# Reshaping a minibinder against a bacterial GIY-YIG domain protein

The surface this binder covers is a mostly helical stretch near the C-terminus of a bacterial GIY-YIG domain-containing protein. Tryptophan, leucine and methionine side chains form a hydrophobic patch there, bordered by an arginine, a serine and several glutamates. All structures and changes in binding described here come from computer prediction rather than experiment.

Target sequence: MLMAFYVYIMANRRNGTLYIGSTDDLARRVFEHQSQVRGFTAKYGCTMLVWFERHETRESALIRERRLKEWLRSWKLMLIEESNPDWRDLGSDFLG

The starting binder, 71 residues long: MRTKKQKDLAKDFILFVKSAVERYREGEKKGDPNWPRRFLNFAKKSYEEVKKHPEVGLTKEDLKEIDEIFA

The binder meets this surface with its first two helices and the loop after the second. Each step makes substitutions in the current lead, the best design so far, and compares the result with it.

## Step 1: D62E

Binder Asp62, in helix 3, has no steady contact with the target. With glutamate there, predicted binding is about the same, and the starting design remains the lead. Glu62 makes no steady contact either, so keeping the charge at this distant site probably changes little.

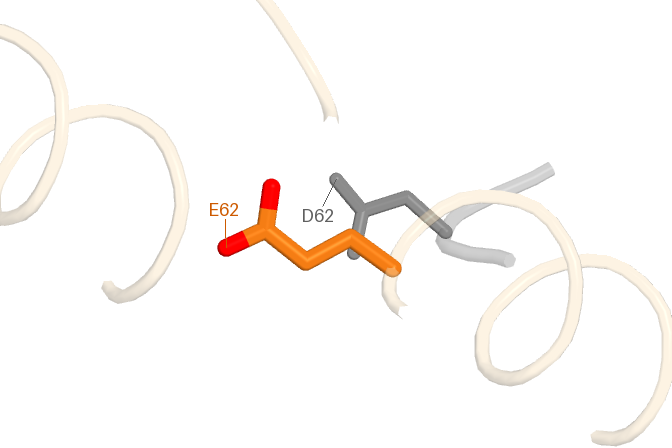
D62E, with no target residue near enough to draw; close-ups show the old side chain in gray, the new in orange and target residues in blue. These views use one predicted model apiece and draw its polar contacts as dashes; the text goes by what most predictions agree on, which may be fewer bonds.

## Step 2: R23Y

In the binder's first helix, Arg23 forms a salt bridge with target Glu82. Tyrosine in its place gives a poorer predicted binder and is dropped. The variant has no reliable modelled position on the target. A neutral, rigid ring may be a poor replacement for a flexible cation beside a glutamate.

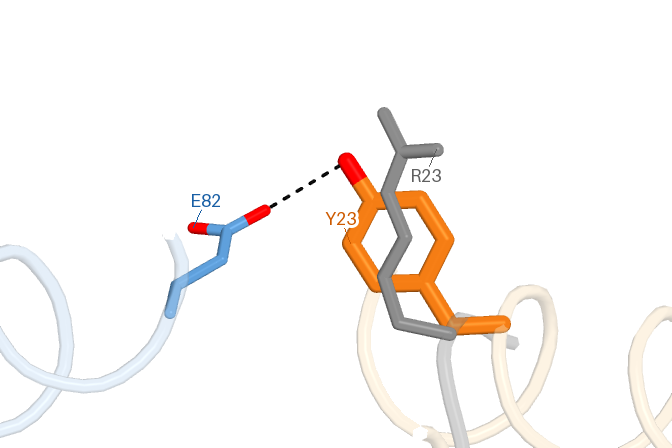
R23Y beside target Glu82.

## Step 3: V50L

Val50, in binder helix 2, rests against target Trp75. The leucine variant is a poorer predicted binder, so valine stays. Its docking is too uncertain to read contacts from, but the longer side chain may crowd the tryptophan.

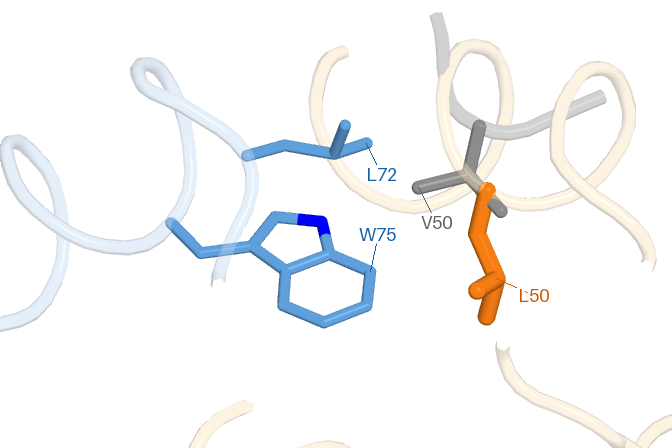
V50L with target Leu72 and Trp75.

## Step 4: D12E

Binder Asp12, in helix 1, forms a salt bridge with target Arg67 and both hydrogen-bonds to and lies against Trp71. Lengthening it to glutamate weakens predicted binding, and the change is discarded. No dependable pose emerges. Since the charge is unchanged, reach probably matters: an extra methylene could push the carboxylate out of line with its partners.

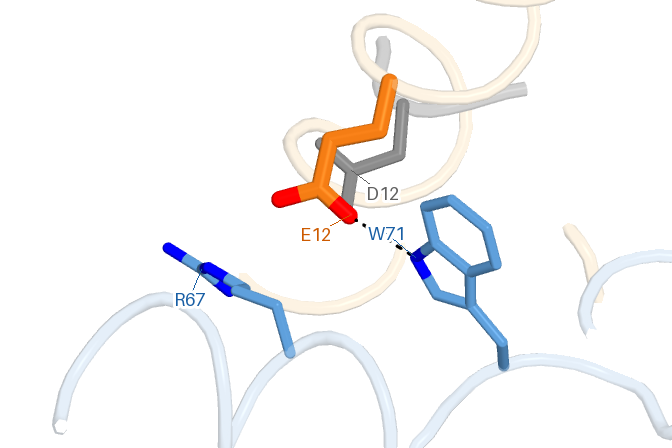
D12E with target Arg67 and Trp71.

## Step 5: F39Y

Phe39, in binder helix 2, leans on target Glu82. Adding a hydroxyl to make tyrosine yields a comparable predicted binder, and the lead is unchanged. The variant's placement is uncertain, however, so the tie says little about what the hydroxyl does.

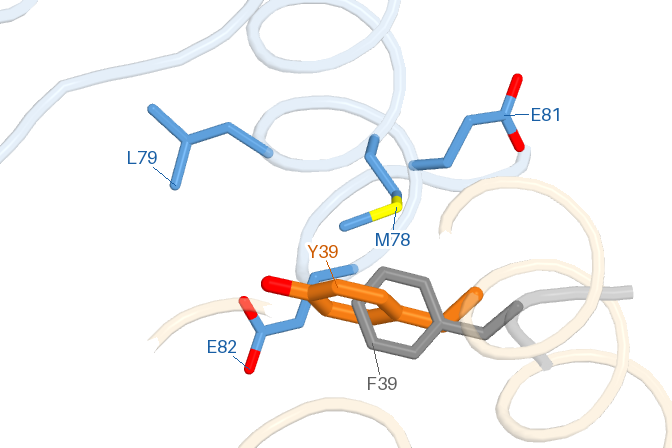
F39Y, overlaid on the earlier design's pose, with target Met78, Leu79, Glu81 and Glu82.

## Step 6: L9F and F42L

Binder Leu9, in helix 1, touches target Glu70, Trp71 and Trp75, while Phe42, in helix 2, covers Met78 and Glu81. Exchanging their side chains makes a poorer predicted binder, which is set aside. The complex is not modelled with confidence. Crowding at position 9 or lost coverage at 42 could each be responsible.

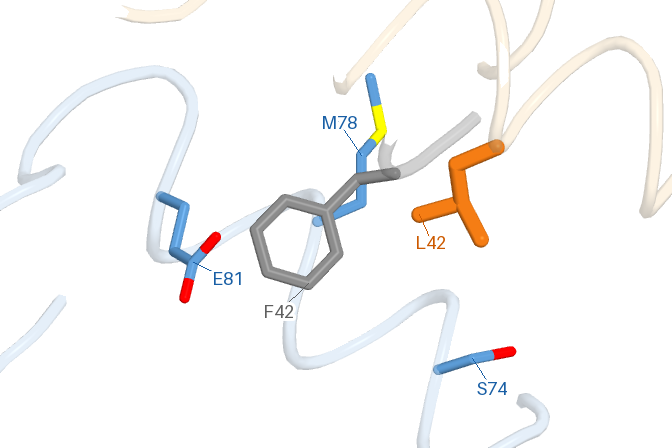
F42L with target Ser74, Met78 and Glu81.

## Step 7: R23K and L58F

Binder Arg23 pairs with target Glu82, and Leu58, in the loop after helix 2, has no lasting target contact. With lysine and phenylalanine respectively, the design is a better predicted binder and becomes the current lead.

Lys23 keeps the salt bridge and also lies along Glu82, while Phe58 reaches target Trp75. The larger ring plausibly buries more of that tryptophan, although the gain cannot be assigned to either substitution alone.

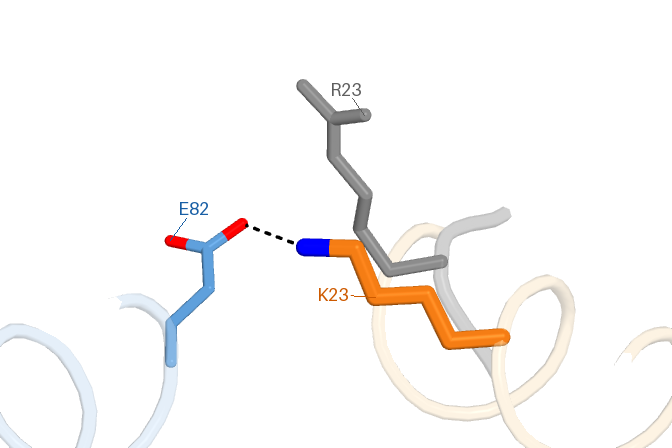
R23K next to target Glu82.

## Step 8: F13L and K23M

In binder helix 1, Phe13 sits against target Trp75 and Lys23 makes its salt bridge to Glu82. Changing them to leucine and methionine produces a far poorer predicted binder, and neither is kept. The variant cannot be placed reliably. It gives up an aromatic contact and a charge pair together, and either loss might explain the drop.

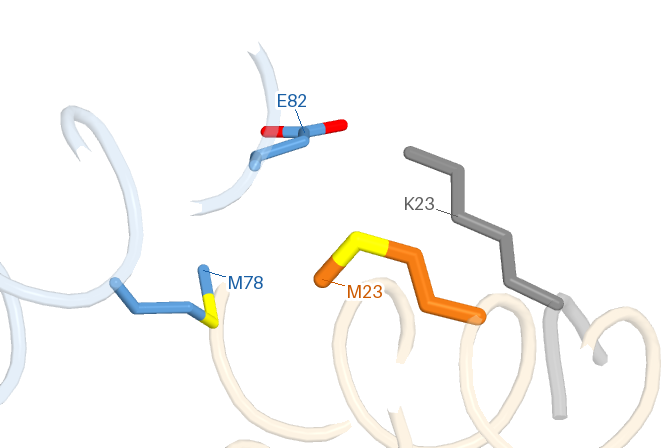
K23M with target Met78 and Glu82.

## Step 9: K5H and F39V

In the current lead, binder Lys5 in helix 1 lies against target Glu70 and forms a salt bridge with it, and Phe39 spans Met78, Glu81 and Glu82. Histidine at 5 with valine at 39 is a poorer predicted binder, so the lead stands.

The resulting pose is doubtful. Histidine is shorter than lysine and mostly uncharged, while valine is small and less suited to helices; their effects cannot be separated here.

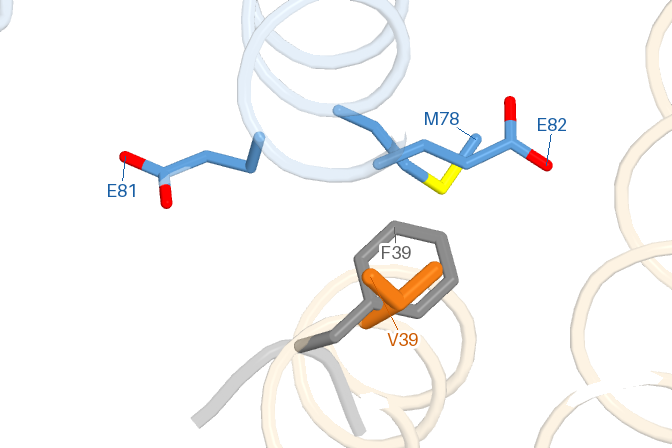
F39V with target Met78, Glu81 and Glu82.

## Step 10: V50I

Binder Val50, still against target Trp75, now becomes isoleucine. Predicted binding falls, and valine is retained. The model offers no trustworthy arrangement, but leucine and isoleucine both add a carbon and both lose ground, suggesting that space here is tight.

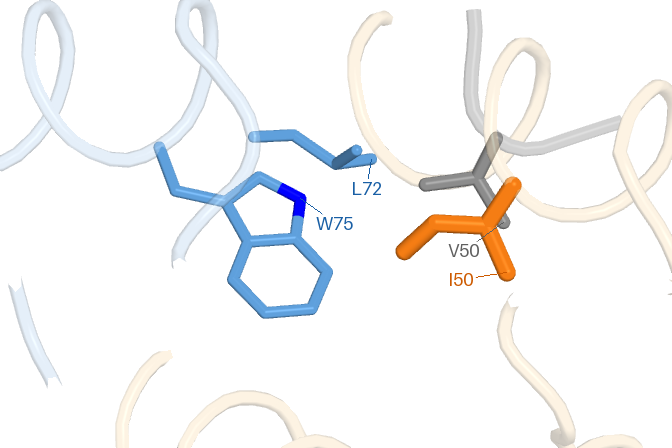
V50I near target Leu72 and Trp75.

## Step 11: F16H and F58S

Phe16, in binder helix 1, contacts target Trp71, Met78 and Leu79, and binder Phe58 contacts Trp75. Replacing them with histidine and serine gives a much poorer predicted binder, which is dropped. No clear binding mode remains. Both substitutions put polar groups against the hydrophobic patch, which probably makes burying it less favorable.

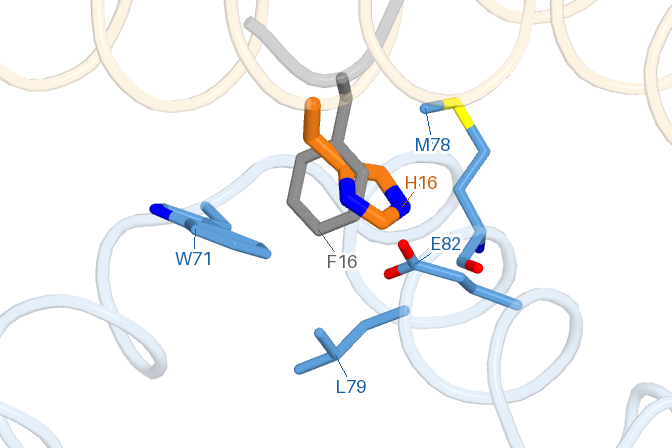
F16H, overlaid on the earlier design's pose, with target Trp71, Met78, Leu79 and Glu82.

## Step 12: F13S and F42Y

Binder Phe13, on target Trp75, becomes serine, and binder Phe42, on Met78 and Glu81, becomes tyrosine. This too is a far poorer predicted binder, and the lead holds.

The new contacts cannot be read with confidence. Both variants lacking Phe13 fare badly, hinting that its ring matters, but each carries a second substitution that could share the blame.

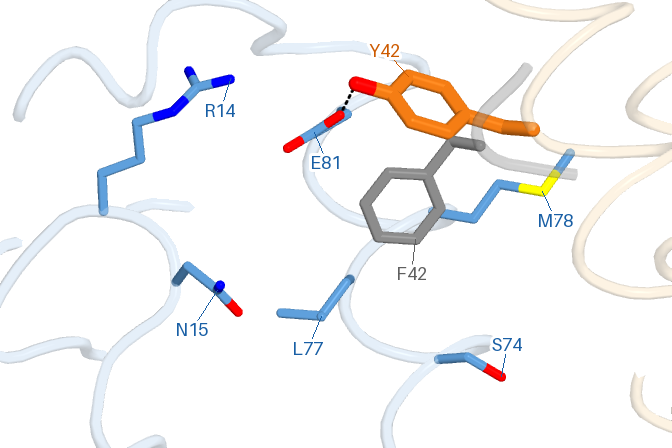
F42Y with target Arg14, Asn15, Ser74, Leu77, Met78 and Glu81.

## Step 13: F16L

Binder Phe16, against target Trp71, Met78 and Leu79, is changed to leucine. The result is a better predicted binder and takes over as the lead.

Leu16 keeps those partners and also touches Trp75. A smaller, branched hydrophobic side chain may nestle among them more easily than a flat ring. The gain comes even though binder Leu9 loses contact with Trp71 and Lys23 loses its salt bridge to Glu82, so that bridge appears dispensable in this setting.

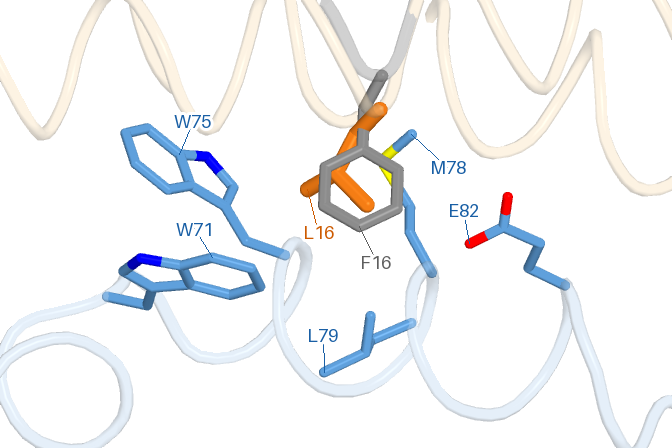
F16L among target Trp71, Trp75, Met78, Leu79 and Glu82.

## Step 14: D32S and P36L

Binder Asp32, in the loop before helix 2, and Pro36, early in that helix, make no steady target contact. Serine and leucine at these sites give a better predicted binder, and both are carried forward.

Neither new residue engages the target, so contacts do not explain the gain. An indirect effect on the shape or stability of helix 2 is possible.

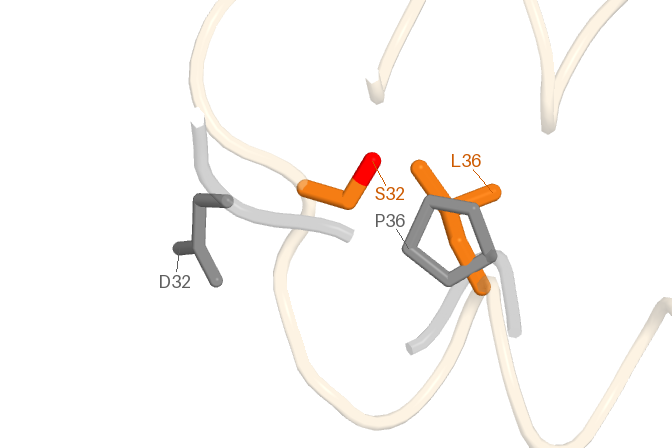
D32S and P36L, with no target residue close enough to draw.

## Step 15: D12Y

Binder Asp12, still bonded to target Arg67 and Trp71, is replaced by tyrosine. The variant is a far poorer predicted binder and is not kept. Its position on the target is unresolved. Tyrosine removes the charge and adds bulk; together with the glutamate result, this suggests that the site favors a short acidic side chain.

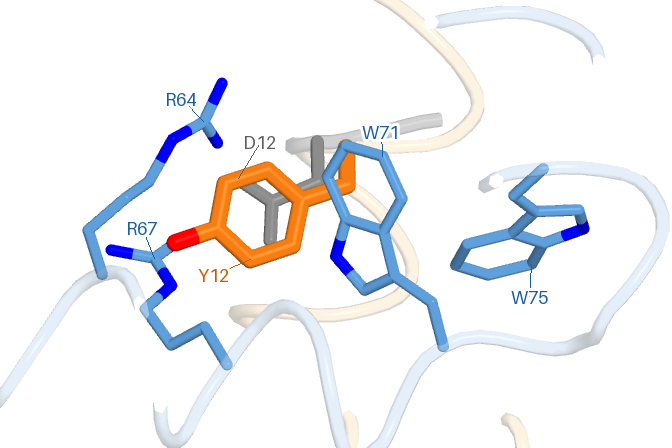
D12Y, overlaid on the earlier design's pose, with target Arg64, Arg67, Trp71 and Trp75.

## Step 16: L9F and L16N

At this point binder Leu9 touches target Glu70 and Trp75, and Leu16 touches Trp71, Trp75 and Leu79. With phenylalanine at 9 and asparagine at 16, predicted binding drops sharply, so both leucines stay.

No convincing pose is found. Asparagine is close to leucine in size, but its amide would probably lack hydrogen-bond partners in this greasy spot. Phe9, present in an earlier poorer variant, may also contribute.

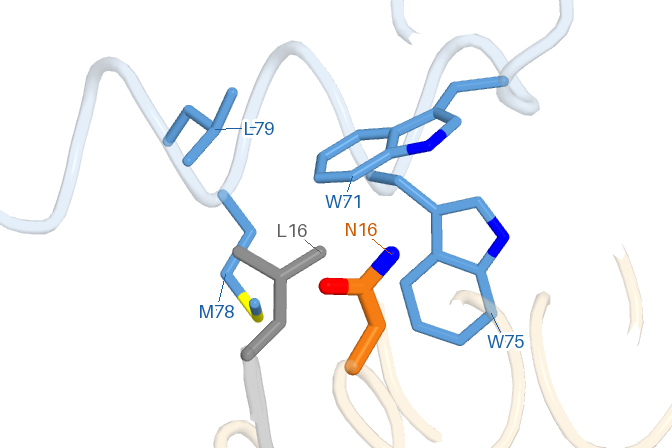
L16N with target Trp71, Trp75, Met78 and Leu79.

## Step 17: V56L

Val56, in the binder loop after helix 2, only grazes target Trp75. Leucine here makes a better predicted binder, which becomes the current lead. Leu56 brushes both Leu72 and Trp75. Its extra reach may help cover the edge of the patch, though such light contacts are a tentative explanation.

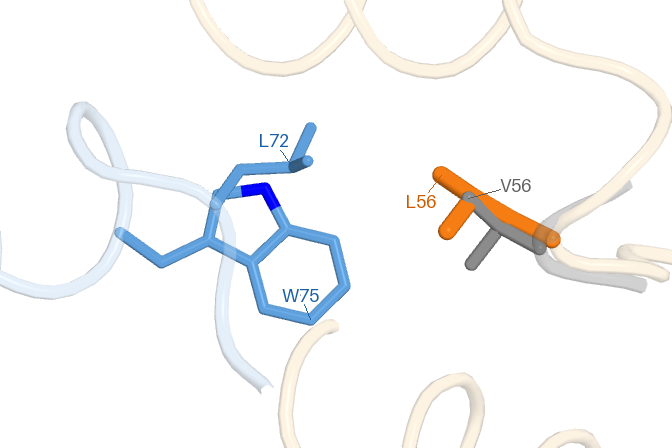
V56L with target Leu72 and Trp75.

## Step 18: F39N

Binder Phe39, lying across target Met78, Glu81 and Glu82, becomes asparagine. It is an about equally good predicted binder, so the lead keeps phenylalanine.

Asn39 rests against Glu81 and hydrogen-bonds to its backbone, while binder Arg38 gains a salt bridge with the same glutamate. These polar interactions may offset the lost ring contacts.

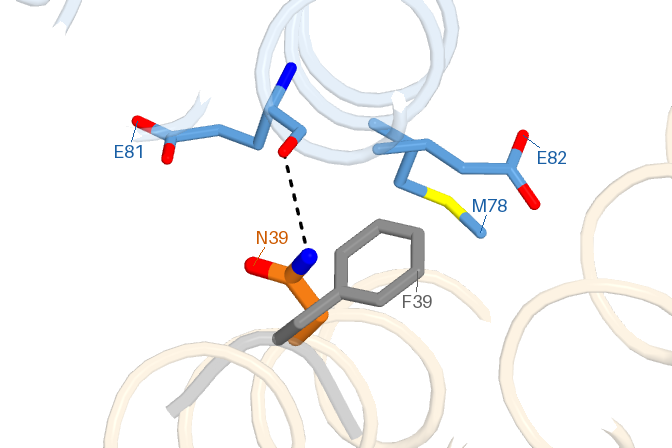
F39N with target Met78, Glu81 and Glu82.

## What this target wants from a binder

The best design overall is the lead from step 17, carrying F16L, R23K, D32S, P36L, V56L and L58F. It is a far better predicted binder than the starting design, and its interface is modelled with confidence.

Final sequence: MRTKKQKDLAKDFILLVKSAVEKYREGEKKGSPNWLRRFLNFAKKSYEEVKKHPELGFTKEDLKEIDEIFA

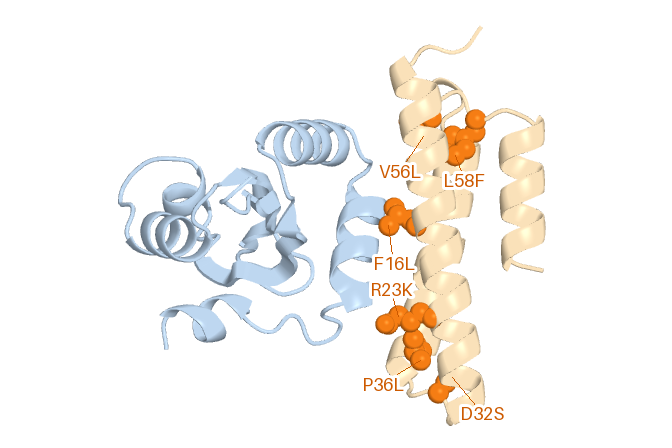
The final complex, with the target in pale blue, the binder in pale orange and side chains that differ from the start as orange spheres.

The predictions favor well-fitted hydrophobic cover for target Trp71, Trp75, Met78 and Leu79. Binder Leu9, Phe13, Leu16, Val50 and Phe58 surround Trp75, while Phe39, Phe42 and Ala43 cover Met78. Size needs tuning at each site: leucine does better than phenylalanine at 16 and better than valine at 56, but valine is preferred at 50. The evidence for positions 9, 13, 42 and 58 comes only from paired substitutions.

Around the patch, the models favor complementary polar groups, most clearly a short aspartate at binder position 12 for target Arg67 and Trp71. In the final design, binder Asp8 also pairs with Arg67 and Lys5 with Glu70, while Ser46 and Glu49 hydrogen-bond to target Ser74. Binder Ser19 and Lys23 meet target Glu82, and position 39 nearby tolerates either a ring or an amide.

The predictions argue against lengthening Asp12, enlarging Val50 or placing tyrosine at 23. More tentatively, they disfavor removing the ring at 13 or turning polar side chains toward the hydrophobic center.